Side-chain replacements in a minibinder against a Kentron PIN domain protein

The target is a predicted nucleic acid-binding protein containing a PIN domain, from unclassified Candidatus Kentron.

Target sequence: MIDRVFIDTNVLVYAFLENDKARHSAAVRLLCGMMGKEAFISTQVMGEIYSALTKNGVGHELITRYLSELEEDINICSVTPDTIKKCLSLKQKYLYSYWDSLILASSVESECTIVYSEDMQHGQVIEQSLTIMNPFFRLLEKTV

Starting binder sequence: NKKKKKKKEKKFQKELVSLFEKIKSGSMSKADAKKEIKKLKKIAKDEKFRNAGFVLKLFERKL

Backbone model:
Amino acid sequence: MIDRVFIDTNVLVYAFLENDKARHSAAVRLLCGMMGKEAFISTQVMGEIYSALTKNGVGHELITRYLSELEEDINICSVTPDTIKKCLSLKQKYLYSYWDSLILASSVESECTIVYSEDMQHGQVIEQSLTIMNPFFRLLEKTV
Amino acid sequence: NKKKKKKKEKKFQKELVSLFEKIKSGSMSKADAKKEIKKLKKIAKDEKFRNAGFVLKLFERKL
């Protein structure tokens, strides 16, 4: 059985941008560790990457190329009306924001066992099948 | 054989992390890094390692 993992937007933004060196390094090392896994993002994540990189001054051509490179290797799942219905159910149950709940919905639909996200509760188990993991969690512990 | 492939994947992963650290620290020339990236791309393609192509393109962007 091959592990199925979902990657939230900020991980891929930090992997591209070098302005936060610690998070950049952590994001790249996480991606290096995915050799034996099936990695997933959604059409929501693709759009959010574009928006975040634009806000950081990255040009359209570079962003388009980055998204194309992601698509070549990483599984892209679509946000559909059924995804939205699942999102609304998860939002009511777990009380995350709409956009975070949509990430959870896509992760569950893709049968992922892990979602890598900075913004949600590290270690929380969703629907008895999906664990939220903050790949930057160790950085918070080392702020001494 | 799953066990043999897992061992090769762990080795390749260590090589990726090692290359990343050398690029980050500046201890490897751009020319040497490009050569190493080309070598690792061929291995990843031949062994069909998941996600390796994207990671190696990310390394190239840093050069």

All structures and binding changes here are computed, coming from a model that predicts and scores the interface rather than from laboratory measurement.

The first trial puts phenylalanine in place of Lys57, in the binder's third helix, and is predicted to leave binding about the same. The lysine lies against the target's Glu69 and forms a salt bridge with its Glu72. The ring gives up that bridge but touches the target's Arg65, Tyr66 and Glu69, so added packing may offset the lost charge pair. The starting design remains the running best.

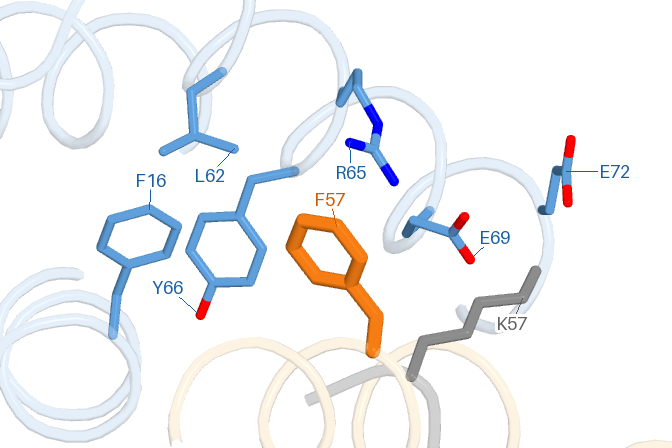
Phenylalanine in place of binder Lys57 near target Arg65, Tyr66, Glu69 and Glu72, with the old side chain gray, the new one orange and target residues blue. Only one of the repeated predictions is pictured each time, with dashes for its possible hydrogen bonds; the description keeps to bonds found in a majority of the models.

Phenylalanine in place of Leu16, in the binder's first helix, is predicted to impair binding severely. Both side chains meet the target's Cys32 and Met35, and the only listed loss is a hydrogen bond from binder Lys24 to target Ser25. The contacts hardly explain so large an effect, though a rigid ring may fit this hydrophobic spot poorly. Leucine stays.

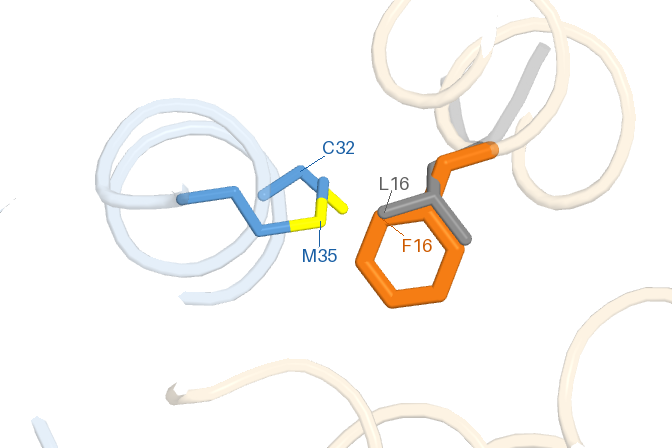
Phenylalanine in place of binder Leu16, beside target Cys32 and Met35.

With leucine in place of Phe59, in the binder's third helix, the score is essentially unchanged. The phenylalanine rests on the target's Cys32, whereas the leucine only grazes its Val28. The ring's contact therefore seems dispensable, but the replacement offers no advantage and is not kept.

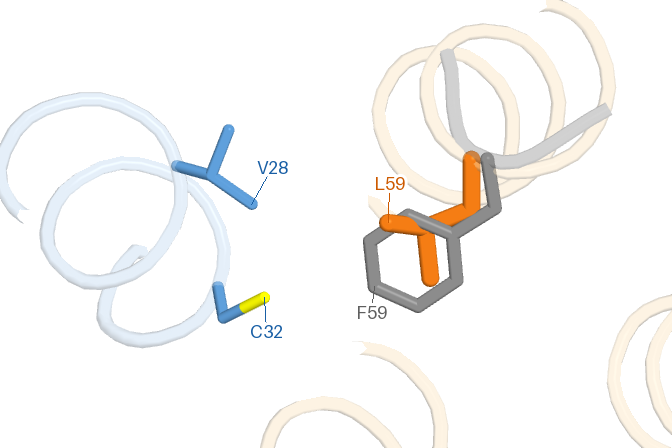
Leucine in place of binder Phe59, with target Val28 and Cys32.

Aspartate in place of Glu21, in the binder's first helix, has a neutral predicted effect. Either acid forms a salt bridge with the target's Arg29, whose long, flexible side chain can presumably accommodate a partner one carbon shorter. The starting design is still the running best.

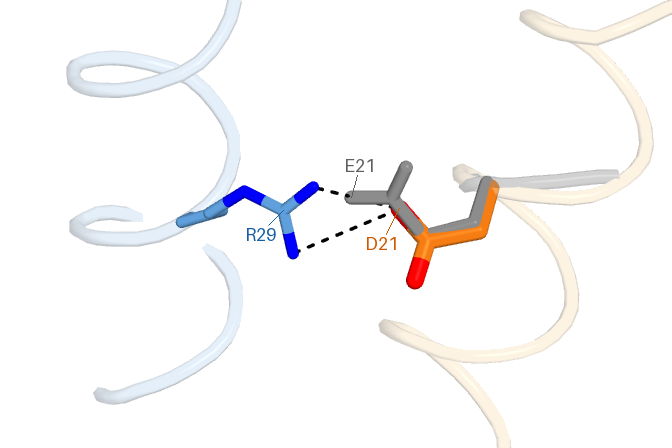
Aspartate in place of binder Glu21, facing target Arg29.

The next trial puts methionine in place of Lys62, late in the binder's third helix, and is predicted to strengthen binding. The lysine makes a salt bridge with the target's Glu18 and a hydrogen bond with its His24, while the methionine merely brushes both. Fewer polar contacts do not themselves explain a gain; one possibility is that they never repay the cost of stripping water from the lysine. This design becomes the running best.

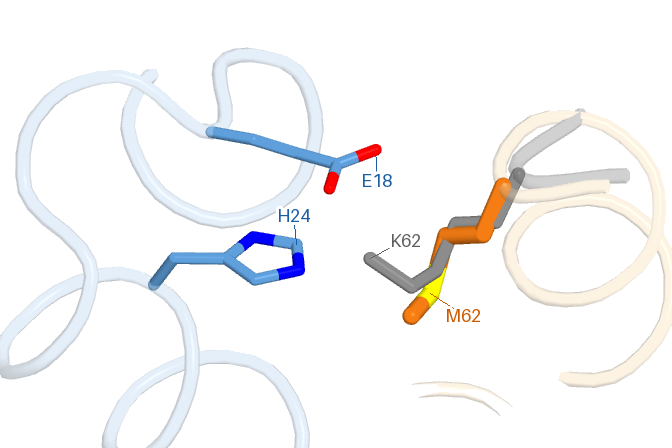
Methionine in place of binder Lys62, near target Glu18 and His24.

Asparagine in place of the neighbouring Arg61 is predicted to improve binding further. The arginine lies against the target's Phe16 and pairs with its Glu69; the shorter, neutral asparagine touches its Tyr66 instead. Binder Phe54 and Leu58 both lose contact with that tyrosine and gain it with target Phe16, suggesting that the arginine's departure makes room for hydrophobic packing. Removing a positive charge that sits near target Arg65 in the starting design may also help. Asn61 joins Met62 in the running best.

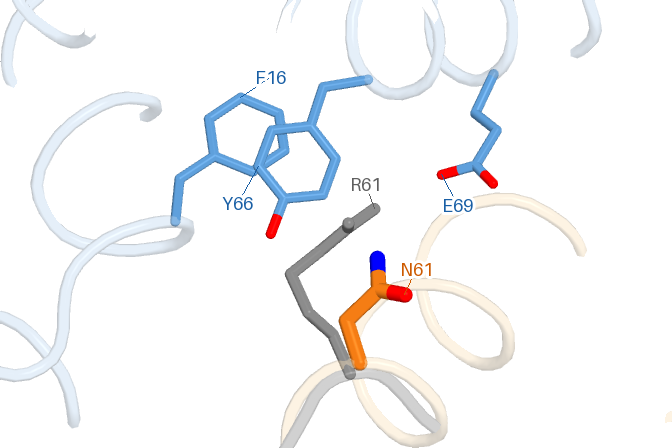
Asparagine in place of binder Arg61, with target Phe16, Tyr66 and Glu69.

Phenylalanine in place of Lys24, in the binder's first helix, is inferior by the score. In the running best, this lysine forms a salt bridge with the target's Glu18 and a hydrogen bond with its His24, the partners that binder Lys62 once had. The ring leans on the target's Lys21, His24 and Ser25 but can make neither bond. This polar patch seems to favor keeping a charged partner, and the lysine is retained.

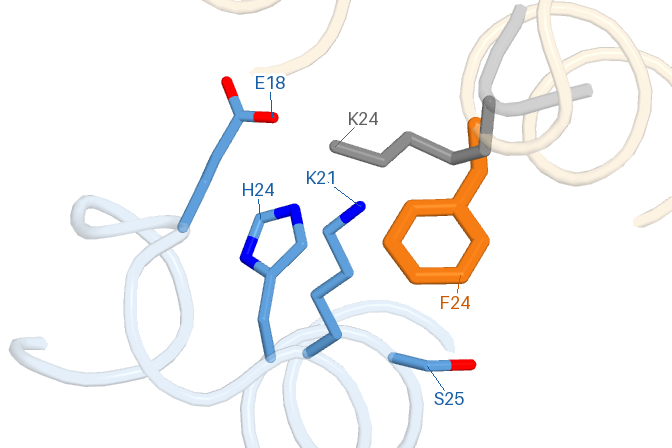
Phenylalanine in place of binder Lys24, among target Glu18, Lys21, His24 and Ser25.

For glycine in place of Leu58, in the binder's third helix, the predicted effect is strongly negative. The leucine covers the target's Ala15 and Phe16, whereas glycine has no side chain and makes no lasting contact. The replacement probably leaves a gap in the hydrophobic interface, and glycine also tends to destabilize helices. It is set aside.

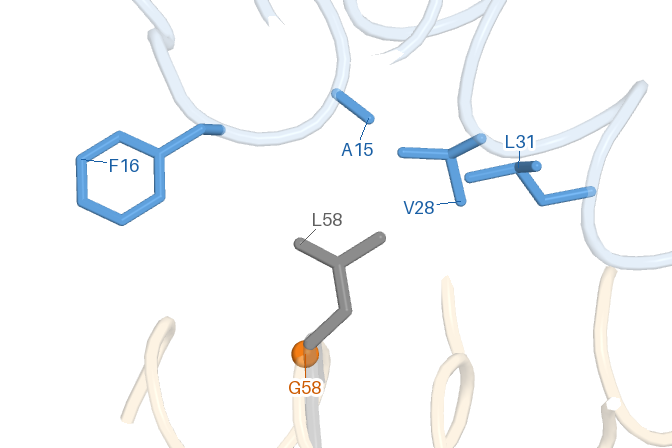
Glycine in place of binder Leu58, with target Ala15, Phe16, Val28 and Leu31.

Glutamate in place of Arg50, in the loop before the binder's third helix, is predicted to weaken binding sharply. The arginine lies along the target's Glu38, and its backbone forms a hydrogen bond with the backbone of target Met35. Glutamate loses both interactions and only skims the target's Met35, Gly36 and Lys37. Repulsion from Glu38 plausibly adds to the damage, and the running best is unchanged.

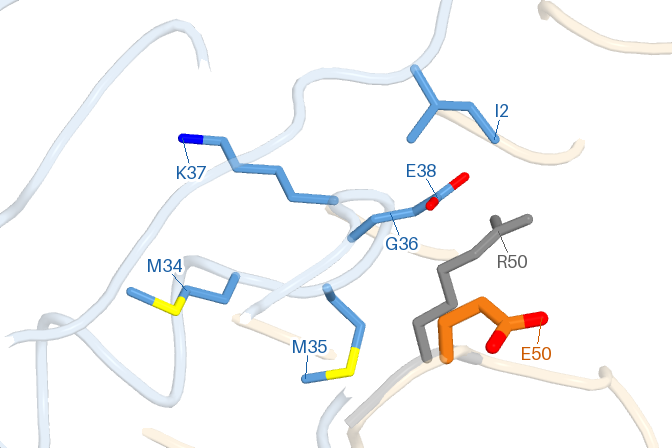
Glutamate in place of binder Arg50, beside the target stretch from Met34 to Glu38.

Phenylalanine in place of the same Arg50 is also predicted to diminish binding, though less than glutamate. The backbone hydrogen bond and the contact with target Glu38 again disappear, leaving glancing contacts with the target's Ile2 and Met34 through Lys37. Hydrophobic bulk apparently cannot hold the loop as arginine does, so arginine stays.

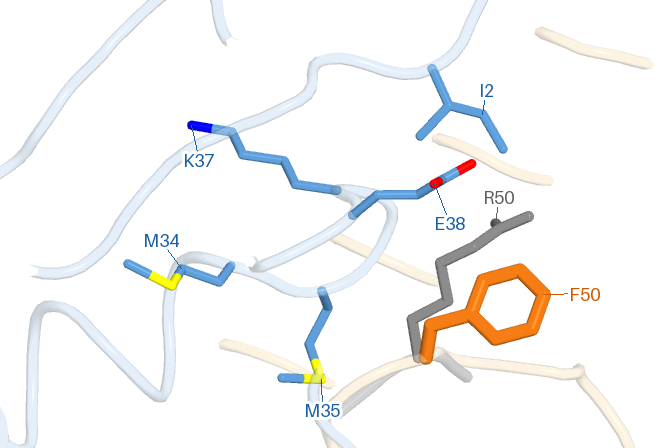
Phenylalanine in place of binder Arg50, near target Ile2, Met34, Met35, Lys37 and Glu38.

A trial with histidine in place of binder Leu16 gives a design that is far inferior by the score. Histidine still meets the target's Cys32 and Met35, but binder Gln13 loses contact with the former and binder Phe49 with the latter. Since both a polar and a nonpolar ring fare badly here, shape is a likelier cause than polarity alone. Leucine is kept.

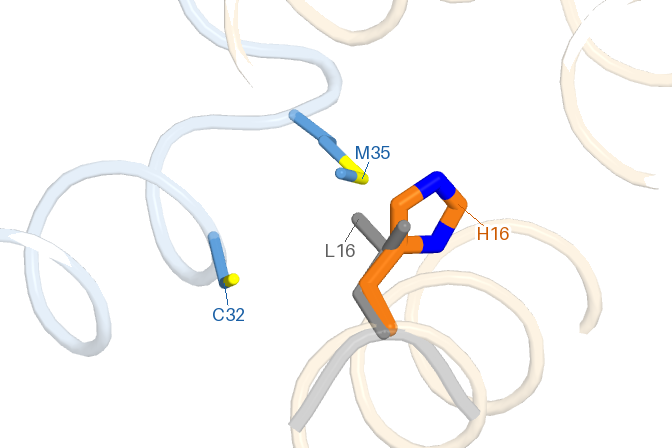
Histidine in place of binder Leu16, against target Cys32 and Met35.

Valine in place of Phe20, in the binder's first helix, is predicted to impair binding greatly. The ring spans the target's His24, Ser25 and Val28, of which valine reaches only Val28. Binder Phe54 and Leu58 also lose touch with target Phe16. This site appears to need a broad side chain, and phenylalanine remains.

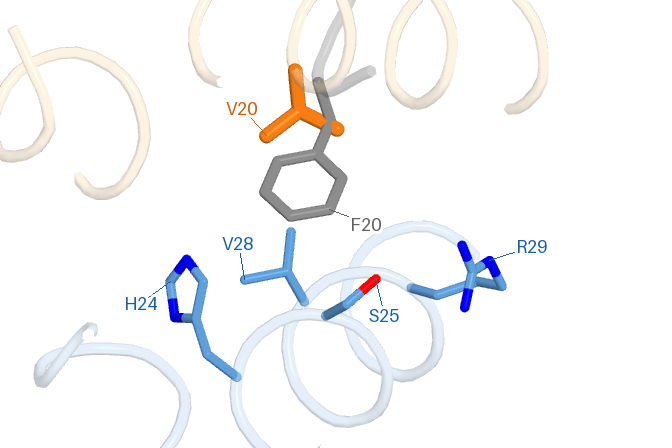
Valine in place of binder Phe20, with target His24, Ser25, Val28 and Arg29.

With tryptophan in place of Phe54, near the start of the binder's third helix, the predicted effect is negative. The phenylalanine nestles among the target's Leu12, Phe16, Glu69, Leu70 and Asp73. Tryptophan keeps the backbone hydrogen bond to Asp73 and adds the target's Leu31, Tyr66 and Ile74, but loses its Phe16. Binder Gln13 also loses its hydrogen bond to the backbone of target Met35. The larger ring may be shifting the binder rather than fitting the pocket better, and it is not adopted.

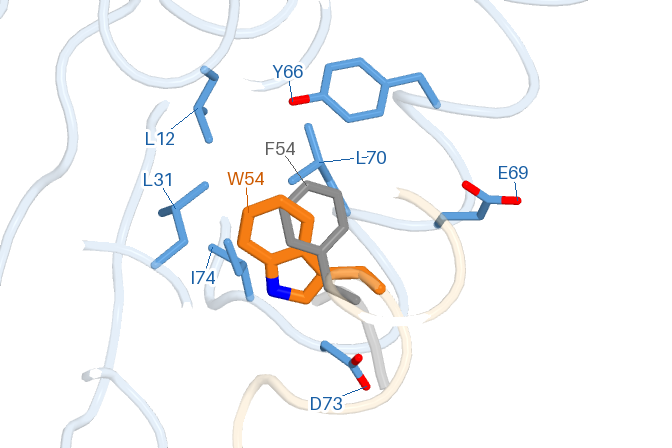
Tryptophan in place of binder Phe54, among target Leu12, Leu31, Tyr66, Glu69, Leu70, Asp73 and Ile74.

Lysine in place of binder Arg50 is predicted to weaken binding. It keeps the positive charge and even forms a salt bridge with the target's Glu38, yet the backbone hydrogen bond to target Met35 is lost. All three replacements here lose that bond, along with the contact between binder Asn51 and target Ile74. Arginine thus seems to position the loop in a way that charge alone does not, and it is retained.

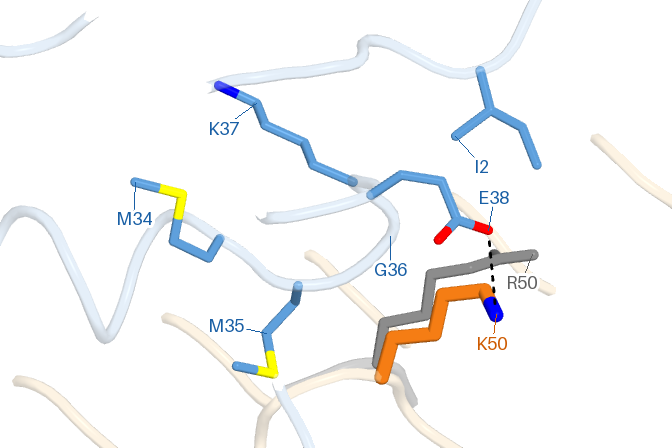
Lysine in place of binder Arg50, near target Met35 and Glu38.

Isoleucine in place of binder Leu58 proves inferior by the score, though less so than glycine. It keeps contact with the target's Ala15 but trades Phe16 for Tyr66. The two isomers are equal in size, so isoleucine's branch next to the backbone probably suits the site less well. Both replacements at this position lose the contact with target Phe16, and leucine stays.

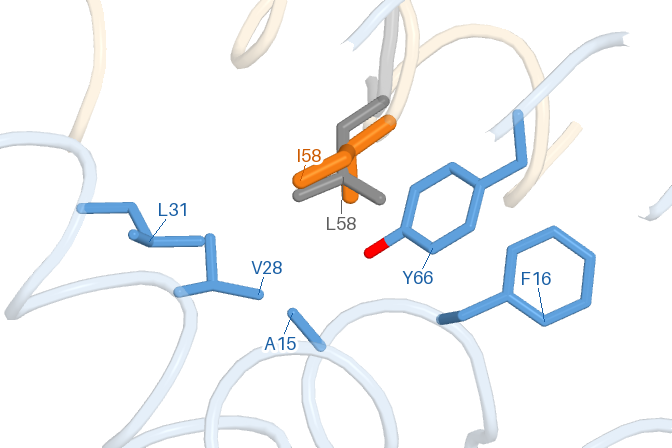
Isoleucine in place of binder Leu58, with target Ala15, Phe16, Val28, Leu31 and Tyr66.

Tyrosine in place of binder Phe59 is predicted to diminish binding. The ring moves from the target's Cys32 to its Val28, and binder Met62 loses its own contact with that valine. Leucine earlier gives up Cys32 without penalty, so the likelier cause is the added hydroxyl, which may crowd a nonpolar site. The replacement is dropped.

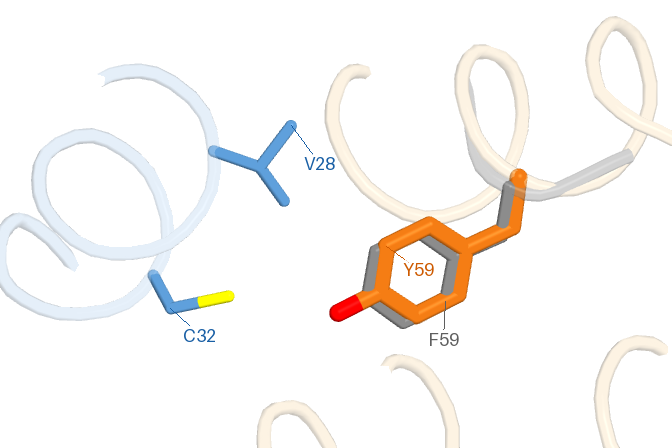
Tyrosine in place of binder Phe59, with target Val28 and Cys32.

The best design overall carries asparagine in place of Arg61 and methionine in place of Lys62. It is predicted to bind better than the starting design, and its interface is modelled with confidence, with Asn61 against the target's Tyr66 and Met62 against its Val28.

Final binder sequence: NKKKKKKKEKKFQKELVSLFEKIKSGSMSKADAKKEIKKLKKIAKDEKFRNAGFVLKLFENML

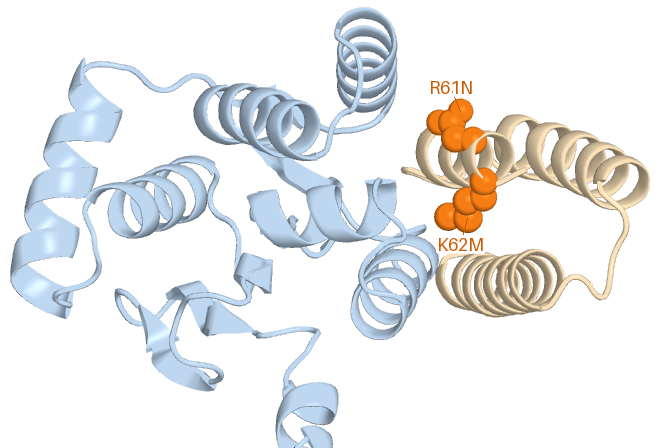
The final complex, with the target pale blue, the binder pale orange and the side chains that differ from the start as orange spheres.

Against this target, the predictions favor closely fitted hydrophobic side chains on two binder helices. On the first, they favor leucine at position 16, against the target's Cys32 and Met35, and a broad phenylalanine at 20, over its His24, Ser25 and Val28. On the third, they favor phenylalanine at 54, in the pocket lined by the target's Leu12, Phe16 and Leu70, and leucine at 58, over its Ala15 and Phe16. Binder position 59 appears to accept phenylalanine or leucine.

Around this core, the predictions favor arginine at binder position 50, with its backbone bonded to target Met35, and lysine at 24, facing target Glu18 and His24. Either acid serves at 21 opposite target Arg29, and 57 tolerates lysine or phenylalanine. At 61 and 62, neutral asparagine and methionine are preferred to the original basic residues, despite the salt bridges surrendered. The changes to avoid, by these predictions, are rings at 16 or 24, a small side chain at 20, tryptophan at 54, glycine or isoleucine at 58, tyrosine at 59, and the loss of Arg50, above all to an acid.